Side-chain swaps in a nanobody against an RCK domain protein

The nanobody covers a mostly helical surface of an RCK N-terminal domain-containing protein from Clostridia, where hydrophobic side chains lie among charged and polar ones.

The target sequence, which may be one domain of the protein: MKIAVALGGEYADFLIGLLMEKKYKVTVIDPDKAFCEHLCASYNVNAVLGDPCRQFILEEAGIRNYDVILALGREDTDNFEICQMGRKVLGIKRSVCLVHNPRNAALFEELGVDRAVNLPMILAQAILGQKQEEGE

The starting nanobody: EVQLVESGGGLVQAGGSLRLSCAASGFTFSEFLMGWYRQAPGKQRVVVASILRNGIAIYANSVKGRFTISRDNAKNTVYLQMNSLKPEDTAVYYCARIFPTRSGSERSWGQGTQVTVSS

Folding the sequences together gives this model.
């Protein structure tokens, strides 16, 4: 499985460790040089220094036709555009991103993101100690 | 105050063309995704096209190859060129600002413009 990981800082670092345990091919795209160097020293990953919100950077990252693109940025709009460029321009098969405004999760999926991870909802569930599945 | 004002709707014969315009004000236009939605009588409002901040366009399958969305950041305007129109394209068309800031609404709407395609 070939996975592109865009942004995410400490969240990306943890996730990449799990993905490498599964023997996936991981390419990281991040504008922070020190972070990219840290990832290459810590894992056998391909790290591309650049801003993944720029179409040219994604096109030059060598991630065409990858299985998954993960957009782990701090801004919902950035994450959406990374996912859409991955799917629309690069032929990536599945897009997954973080969502920081809970109302954007359904909207992202309506507009073609394969999985929008609703961080505020997941955090609320964890803090309250309950699942959101009340309907029975 | 966010304002979105659609224009360019009307009555057209099947196979014809229309160009919709949406004048935007009250926000930094270049920082937002923009889109066109439509609502046919008795149906839910659905997206037909959206355009990223960098100009990449995304289309519903039903309009691919016939519709073209574009934006002019200098004029704060988004357009929808609709070609090869079919009766099933009959709807009220709404301009949308799609992704608000973290604390705001996820979408803002215009008042809509009617497009009617006769056979």
């Amino acid at each position: 499985m070939k996975i592109a990981v865009a942004l995410g800082g400490e969240y990306a670092d943890f996730l990449i460790g799990l993905l490498m345990e599964k023997k996936y091919k991981v390419t990281v795209i991040d504008p922070d040089k020190a972070f990219c160097e840290h990832l290459c020293a810590s894992y056998n990953v391909n790290a591309v220094l650049g801003d993944p919100c720029r179409q040219f950077i994604l096109e030059e990252a060598g991630i065409r036709n990858y299985d998954v693109i993960l957009a782990l940025g701090r801004e919902d709009t950035d994450n959406f555009e990374i996912c859409q460029m991955g799917r629309k321009v690069l032929g990536i098969k599945r897009s997954v991103c973080l969502v920081h405004n809970p109302r954007n999760a359904a909207l992202f999926e309506e507009l073609g993101v394969d999985r929008a991870v609703n961080l505020p909802m997941i955090l609320a569930q964890a803090i309250l100690g309950q699942k959101q599945e009340e309907g029975e | 105050e966010v304002q979105l004002v659609e224009s360019g709707g009307g009555l057209v014969q099947a196979g014809g063309s229309l160009r919709l315009s949406c004048a935007a004000s009250g926000f930094t236009f270049s920082e937002f995704l923009m889109g066109w939605y439509r609502q046919a009588p008795g149906k839910q409002r659905v997206v037909v096209a959206s355009i990223l901040r960098n100009g990449i366009a995304i289309y519903a399958n039903s309009v691919k190859g016939r519709f073209t969305i574009s934006r002019d950041n200098a004029k704060n305007t988004v357009y929808l060129q609709m070609n090869s129109l079919k009766p099933e394209d009959t709807a009220v068309y709404y301009c949308a600002r799609i992704f608000p800031t973290r604390s705001g609404s996820e979408r803002s709407w215009g008042q809509g413009t009617q497009v009617t395609v006769s056979s």

All structures and binding changes here are computed predictions, not measurements. Numbering is sequential along each chain and follows no antibody scheme.

At the start, the nanobody's CDR1 and CDR2 meet the target helix carrying Phe80, Glu81 and Lys88, while CDR3 reaches the target's Arg74 and the stretch from His100 to Leu111. Each candidate makes one swap in the baseline, the best design so far, and is compared with it.

R53Y, in CDR2, is computed to be strongly unfavorable. The binder's Arg53 rests against the target's Thr77 and Glu81 and forms salt bridges with Asp78 and Glu81. The tyrosine variant cannot be placed reliably, but losing a positive charge beside two acids is a likely cause.

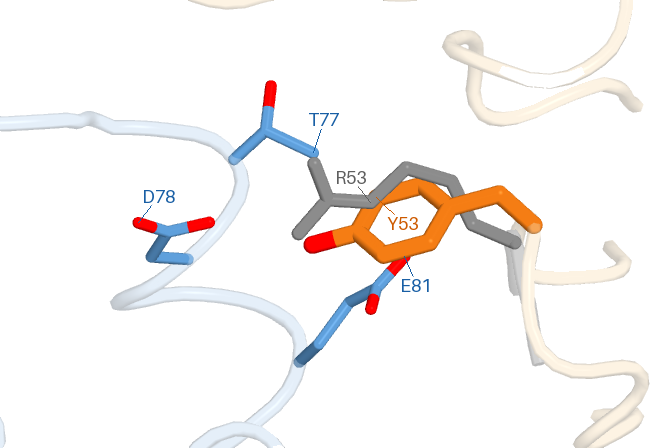
R53Y laid onto the baseline pose near target Thr77, Asp78 and Glu81, with the old side chain gray, the new one orange and target residues blue. Throughout, dashed lines are the polar contacts of just the one model drawn; only those that persist from model to model count as bonds in the text.

In CDR3, S105R is computed to be unfavorable. The binder's Ser105 only grazes the target's Arg103, and with arginine the binding geometry becomes uncertain. A long, positive side chain may be crowded or repelled there.

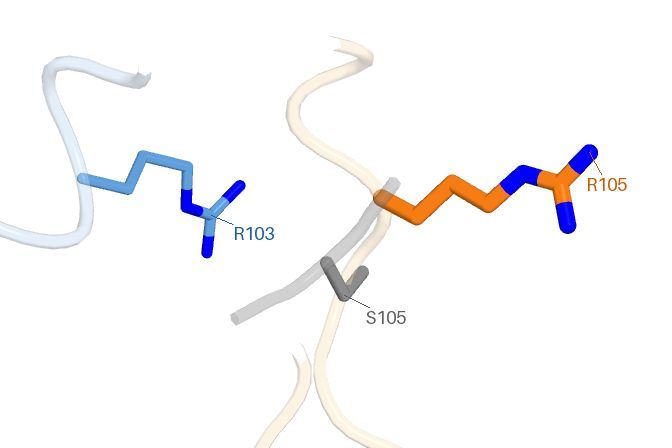
S105R beside the target's Arg103.

The CDR2 swap I56D is computed to be unfavorable. The binder's Ile56 lies against the target's Lys88, and the aspartate variant has no dependable pose. An acid near lysine looks appealing, but much of a lysine is hydrocarbon, which may be what isoleucine uses.

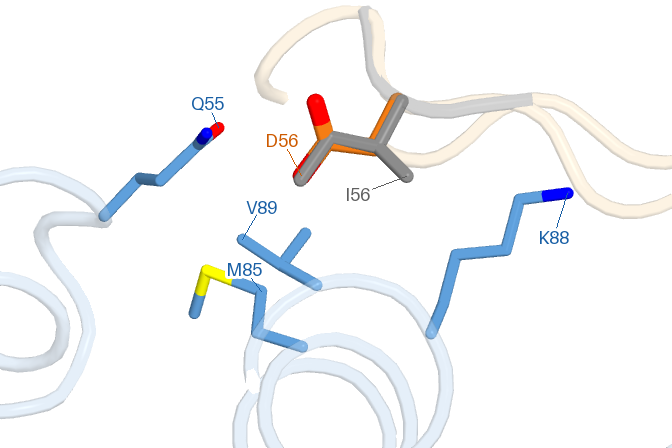
I56D overlaid on the baseline pose, with target Gln55, Met85, Lys88 and Val89.

S105K puts lysine into CDR3 and is computed to be strongly unfavorable. Serine's light touch on the target's Arg103 again gives way to an uncertain complex. Two setbacks with long, positive residues support repulsion or crowding, though the contacts do not explain why lysine fares worse.

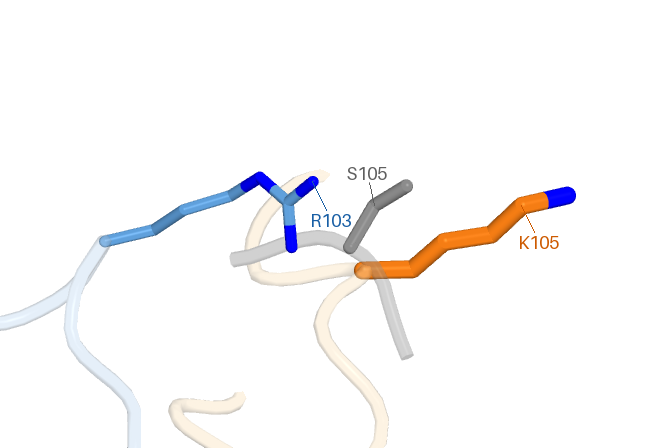
S105K beside the target's Arg103.

Further along CDR3, R107M is computed to be highly unfavorable. The binder's Arg107 leans on the target's Leu107 and pairs with its Glu110. Methionine could supply similar packing but no salt bridge, so charge may matter, although the variant yields no trustworthy pose to check.

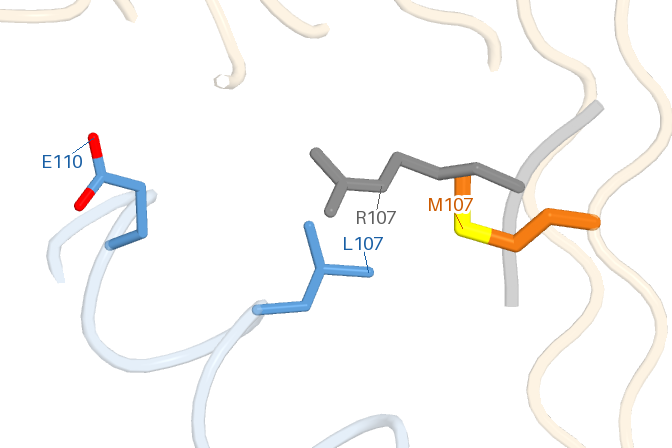
R107M with the target's Leu107 and Glu110.

I58A, in CDR2, is computed to be strongly favorable and becomes the baseline. The binder's Ile58 touches the target's Gln84, whereas alanine meets Leu111. The binder's framework Val47 gains contact with target Leu107 and Glu110, and its Ser50 with target Phe80. Meanwhile, the binder's Arg53 loses its salt bridge to target Asp78, along with its packing and backbone hydrogen bond to Glu81. Removing bulk seems to let the nanobody settle differently, in a way that outweighs those losses.

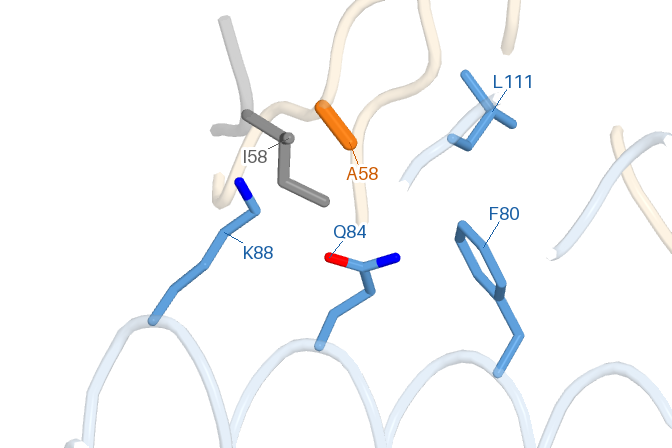
I58A among target Phe80, Gln84, Lys88 and Leu111.

On this baseline, the CDR2 swap L52W is computed to be very unfavorable. The binder's Leu52 sits against target Phe80 and Glu81, while tryptophan leaves the docking unresolved. Its double ring is probably too large for the space leucine fills.

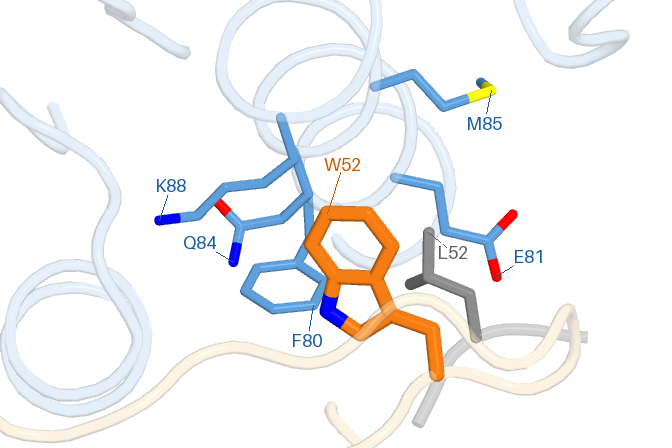
L52W with target Phe80, Glu81, Gln84, Met85 and Lys88.

A58V adds two methyl groups in CDR2 and is computed to be strongly unfavorable. Alanine contacts the target's Leu111, but the valine variant finds no convincing placement. Valine and isoleucine both branch next to the backbone and both fall well behind alanine, suggesting there is little room here.

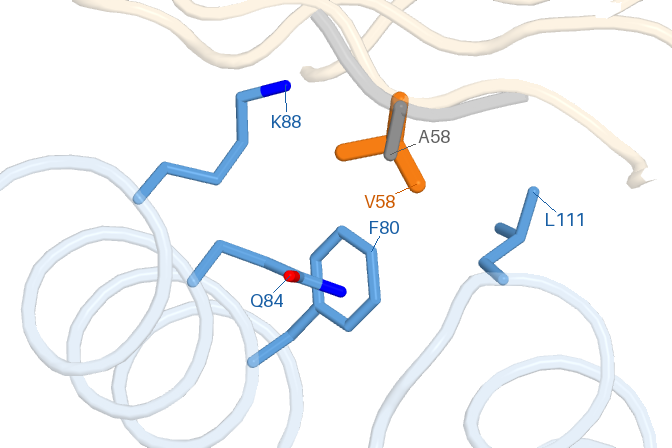
A58V among target Phe80, Gln84, Lys88 and Leu111.

The candidate carrying I56Y in CDR2 is computed to be unfavorable by a wide margin. Isoleucine's contact with the target's Lys88 has no clear replacement, since the variant's pose is doubtful. Together with aspartate, tyrosine suggests that this site prefers a moderately sized aliphatic group.

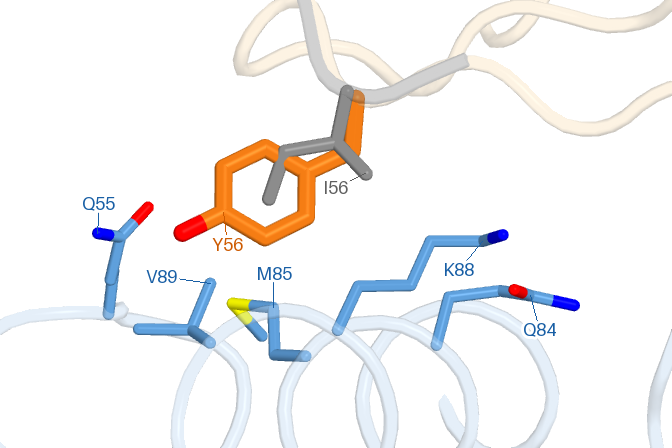
I56Y laid onto the baseline pose near target Gln55, Gln84, Met85, Lys88 and Val89.

I98G, near the base of CDR3, is computed to be favorable and joins I58A in the baseline. Isoleucine only brushes the target's Thr77 and Leu111, and glycine keeps just a faint contact with Thr77. The gains lie elsewhere: binder Ile56 reaches target Met85, and binder Asn61 makes a backbone hydrogen bond to target Glu110. Less bulk or a more flexible backbone may allow a closer fit.

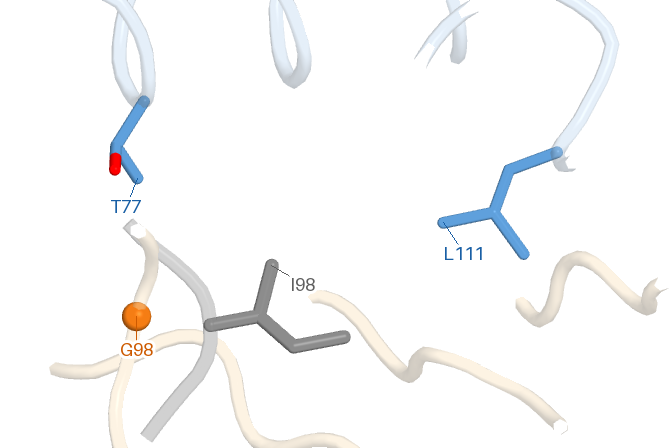
I98G with the target's Thr77 and Leu111.

Back in CDR2, I56W is computed to be strongly unfavorable. The binder's Ile56 now nestles against target Met85, Lys88 and Val89. Tryptophan keeps the latter two but loses Met85. As with tyrosine, a broad, flat ring appears to suit this patch poorly, so a larger hydrophobic residue need not pack better.

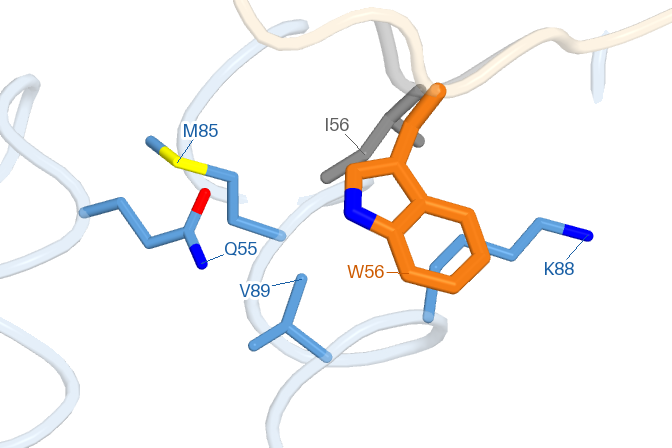
I56W near target Gln55, Met85, Lys88 and Val89.

P100W, in CDR3, is computed to be favorable and is carried forward with I58A/I98G. Proline offers only a backbone hydrogen bond to the target's Asn104. Tryptophan preserves it and spreads over target Asn101, Arg103 and Asn104. The binder's Arg102 also gains a hydrogen bond to target His100 and recovers one to the backbone of Arg74. Aromatic rings can lie well against amide and arginine groups, and this added packing may steady the loop.

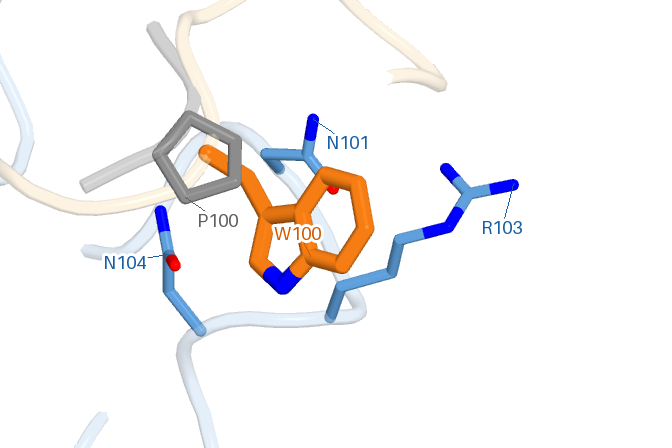
P100W with target Asn101, Arg103 and Asn104.

In CDR1, L33Y is computed to be unfavorable. Leucine touches the target's Phe80, while tyrosine makes no consistent contact. The binder's Ile56 also loses target Met85 and Lys88, and its Asn61 loses the bond to target Glu110. The larger residue may nudge the whole nanobody out of position.

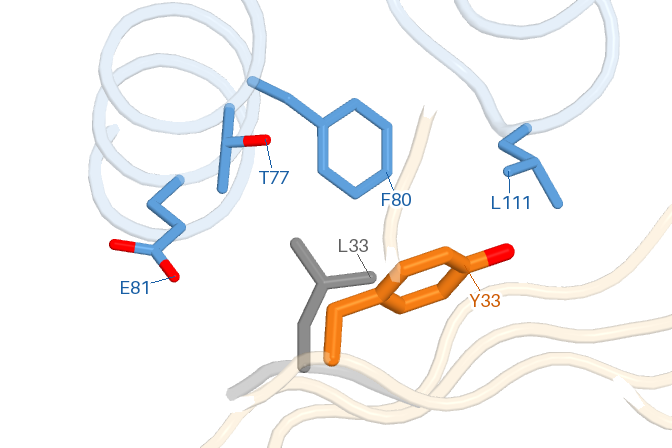
L33Y near target Thr77, Phe80, Glu81 and Leu111.

N54Q lengthens a CDR2 amide and is computed to be roughly neutral, so the baseline stays. Asparagine and glutamine each hydrogen bond to the target's Gln55, which suggests that either length serves.

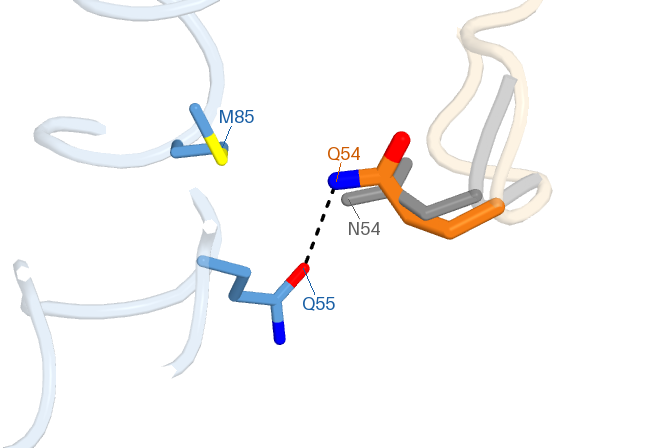
N54Q with the target's Gln55 and Met85.

The CDR1 swap L33V is computed to make little difference and is not kept. Valine trades leucine's contact with target Phe80 for contacts with Thr77 and Glu81. The exchange appears even, so this position seems to tolerate a smaller aliphatic residue better than a tyrosine ring.

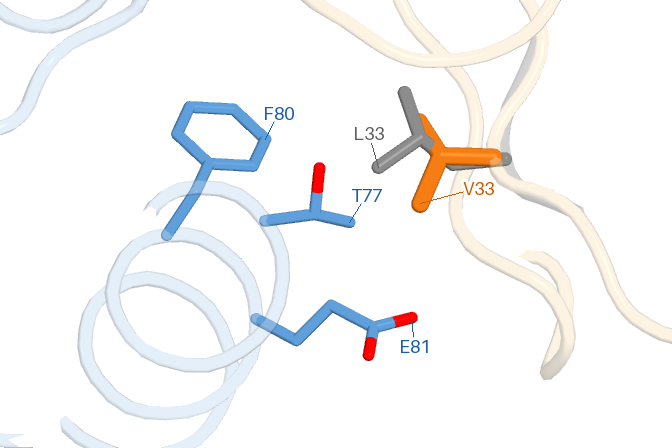
L33V near target Thr77, Phe80 and Glu81.

Y59F, in CDR2, is computed to be about neutral, leaving the baseline unchanged. Both rings only skim the target's Glu110 and Leu111, so the hydroxyl probably contributes little to the interface.

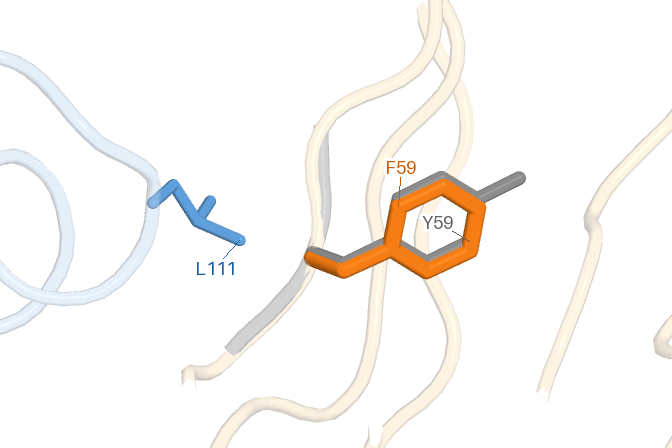
Y59F beside the target's Leu111.

The best design overall is I58A/I98G/P100W, which is computed to be far more favorable than the start and has a confidently predicted interface.

Its sequence: EVQLVESGGGLVQAGGSLRLSCAASGFTFSEFLMGWYRQAPGKQRVVVASILRNGIAAYANSVKGRFTISRDNAKNTVYLQMNSLKPEDTAVYYCARGFWTRSGSERSWGQGTQVTVSS

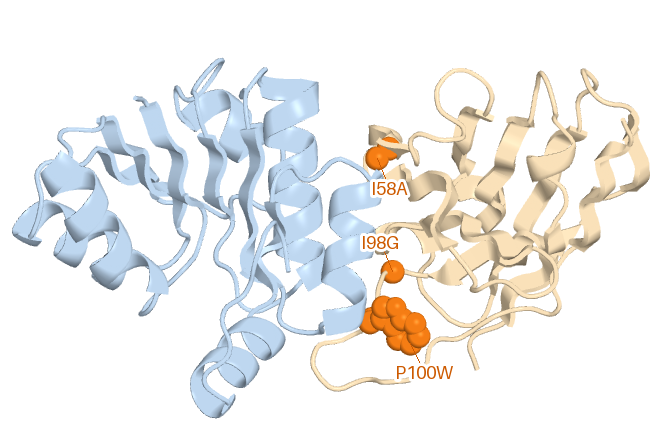
The whole final complex, with the target pale blue, the binder pale orange and the side chains changed by I58A/I98G/P100W as orange spheres.

Against this target, the predictions favor close packing on the hydrophobic surface formed by its Phe80, Leu107, Phe108 and Leu111. The binder's Phe99, which no candidate varies, touches all four, supported by Leu33, Tyr37, Val47, Ser50 and Leu52. Small binder residues, alanine at 58 and glycine at 98, seem to let the surfaces meet. Aliphatic side chains are favored at three binder positions: leucine or valine at 33, leucine at 52, and isoleucine at 56, facing target Met85, Lys88 and Val89. A large ring is favored at binder position 100, against target Asn101, Arg103 and Asn104.

Among polar residues, the predictions favor keeping binder Arg53 opposite target Glu81, and an amide at 54 for target Gln55. They also favor arginine over methionine at binder position 107, though its starting salt bridge is not among the final contacts. The binder changes to avoid are branched residues at 58, large aromatics at 33, 52 and 56, aspartate at 56, tyrosine at 53, and long, positive side chains at 105.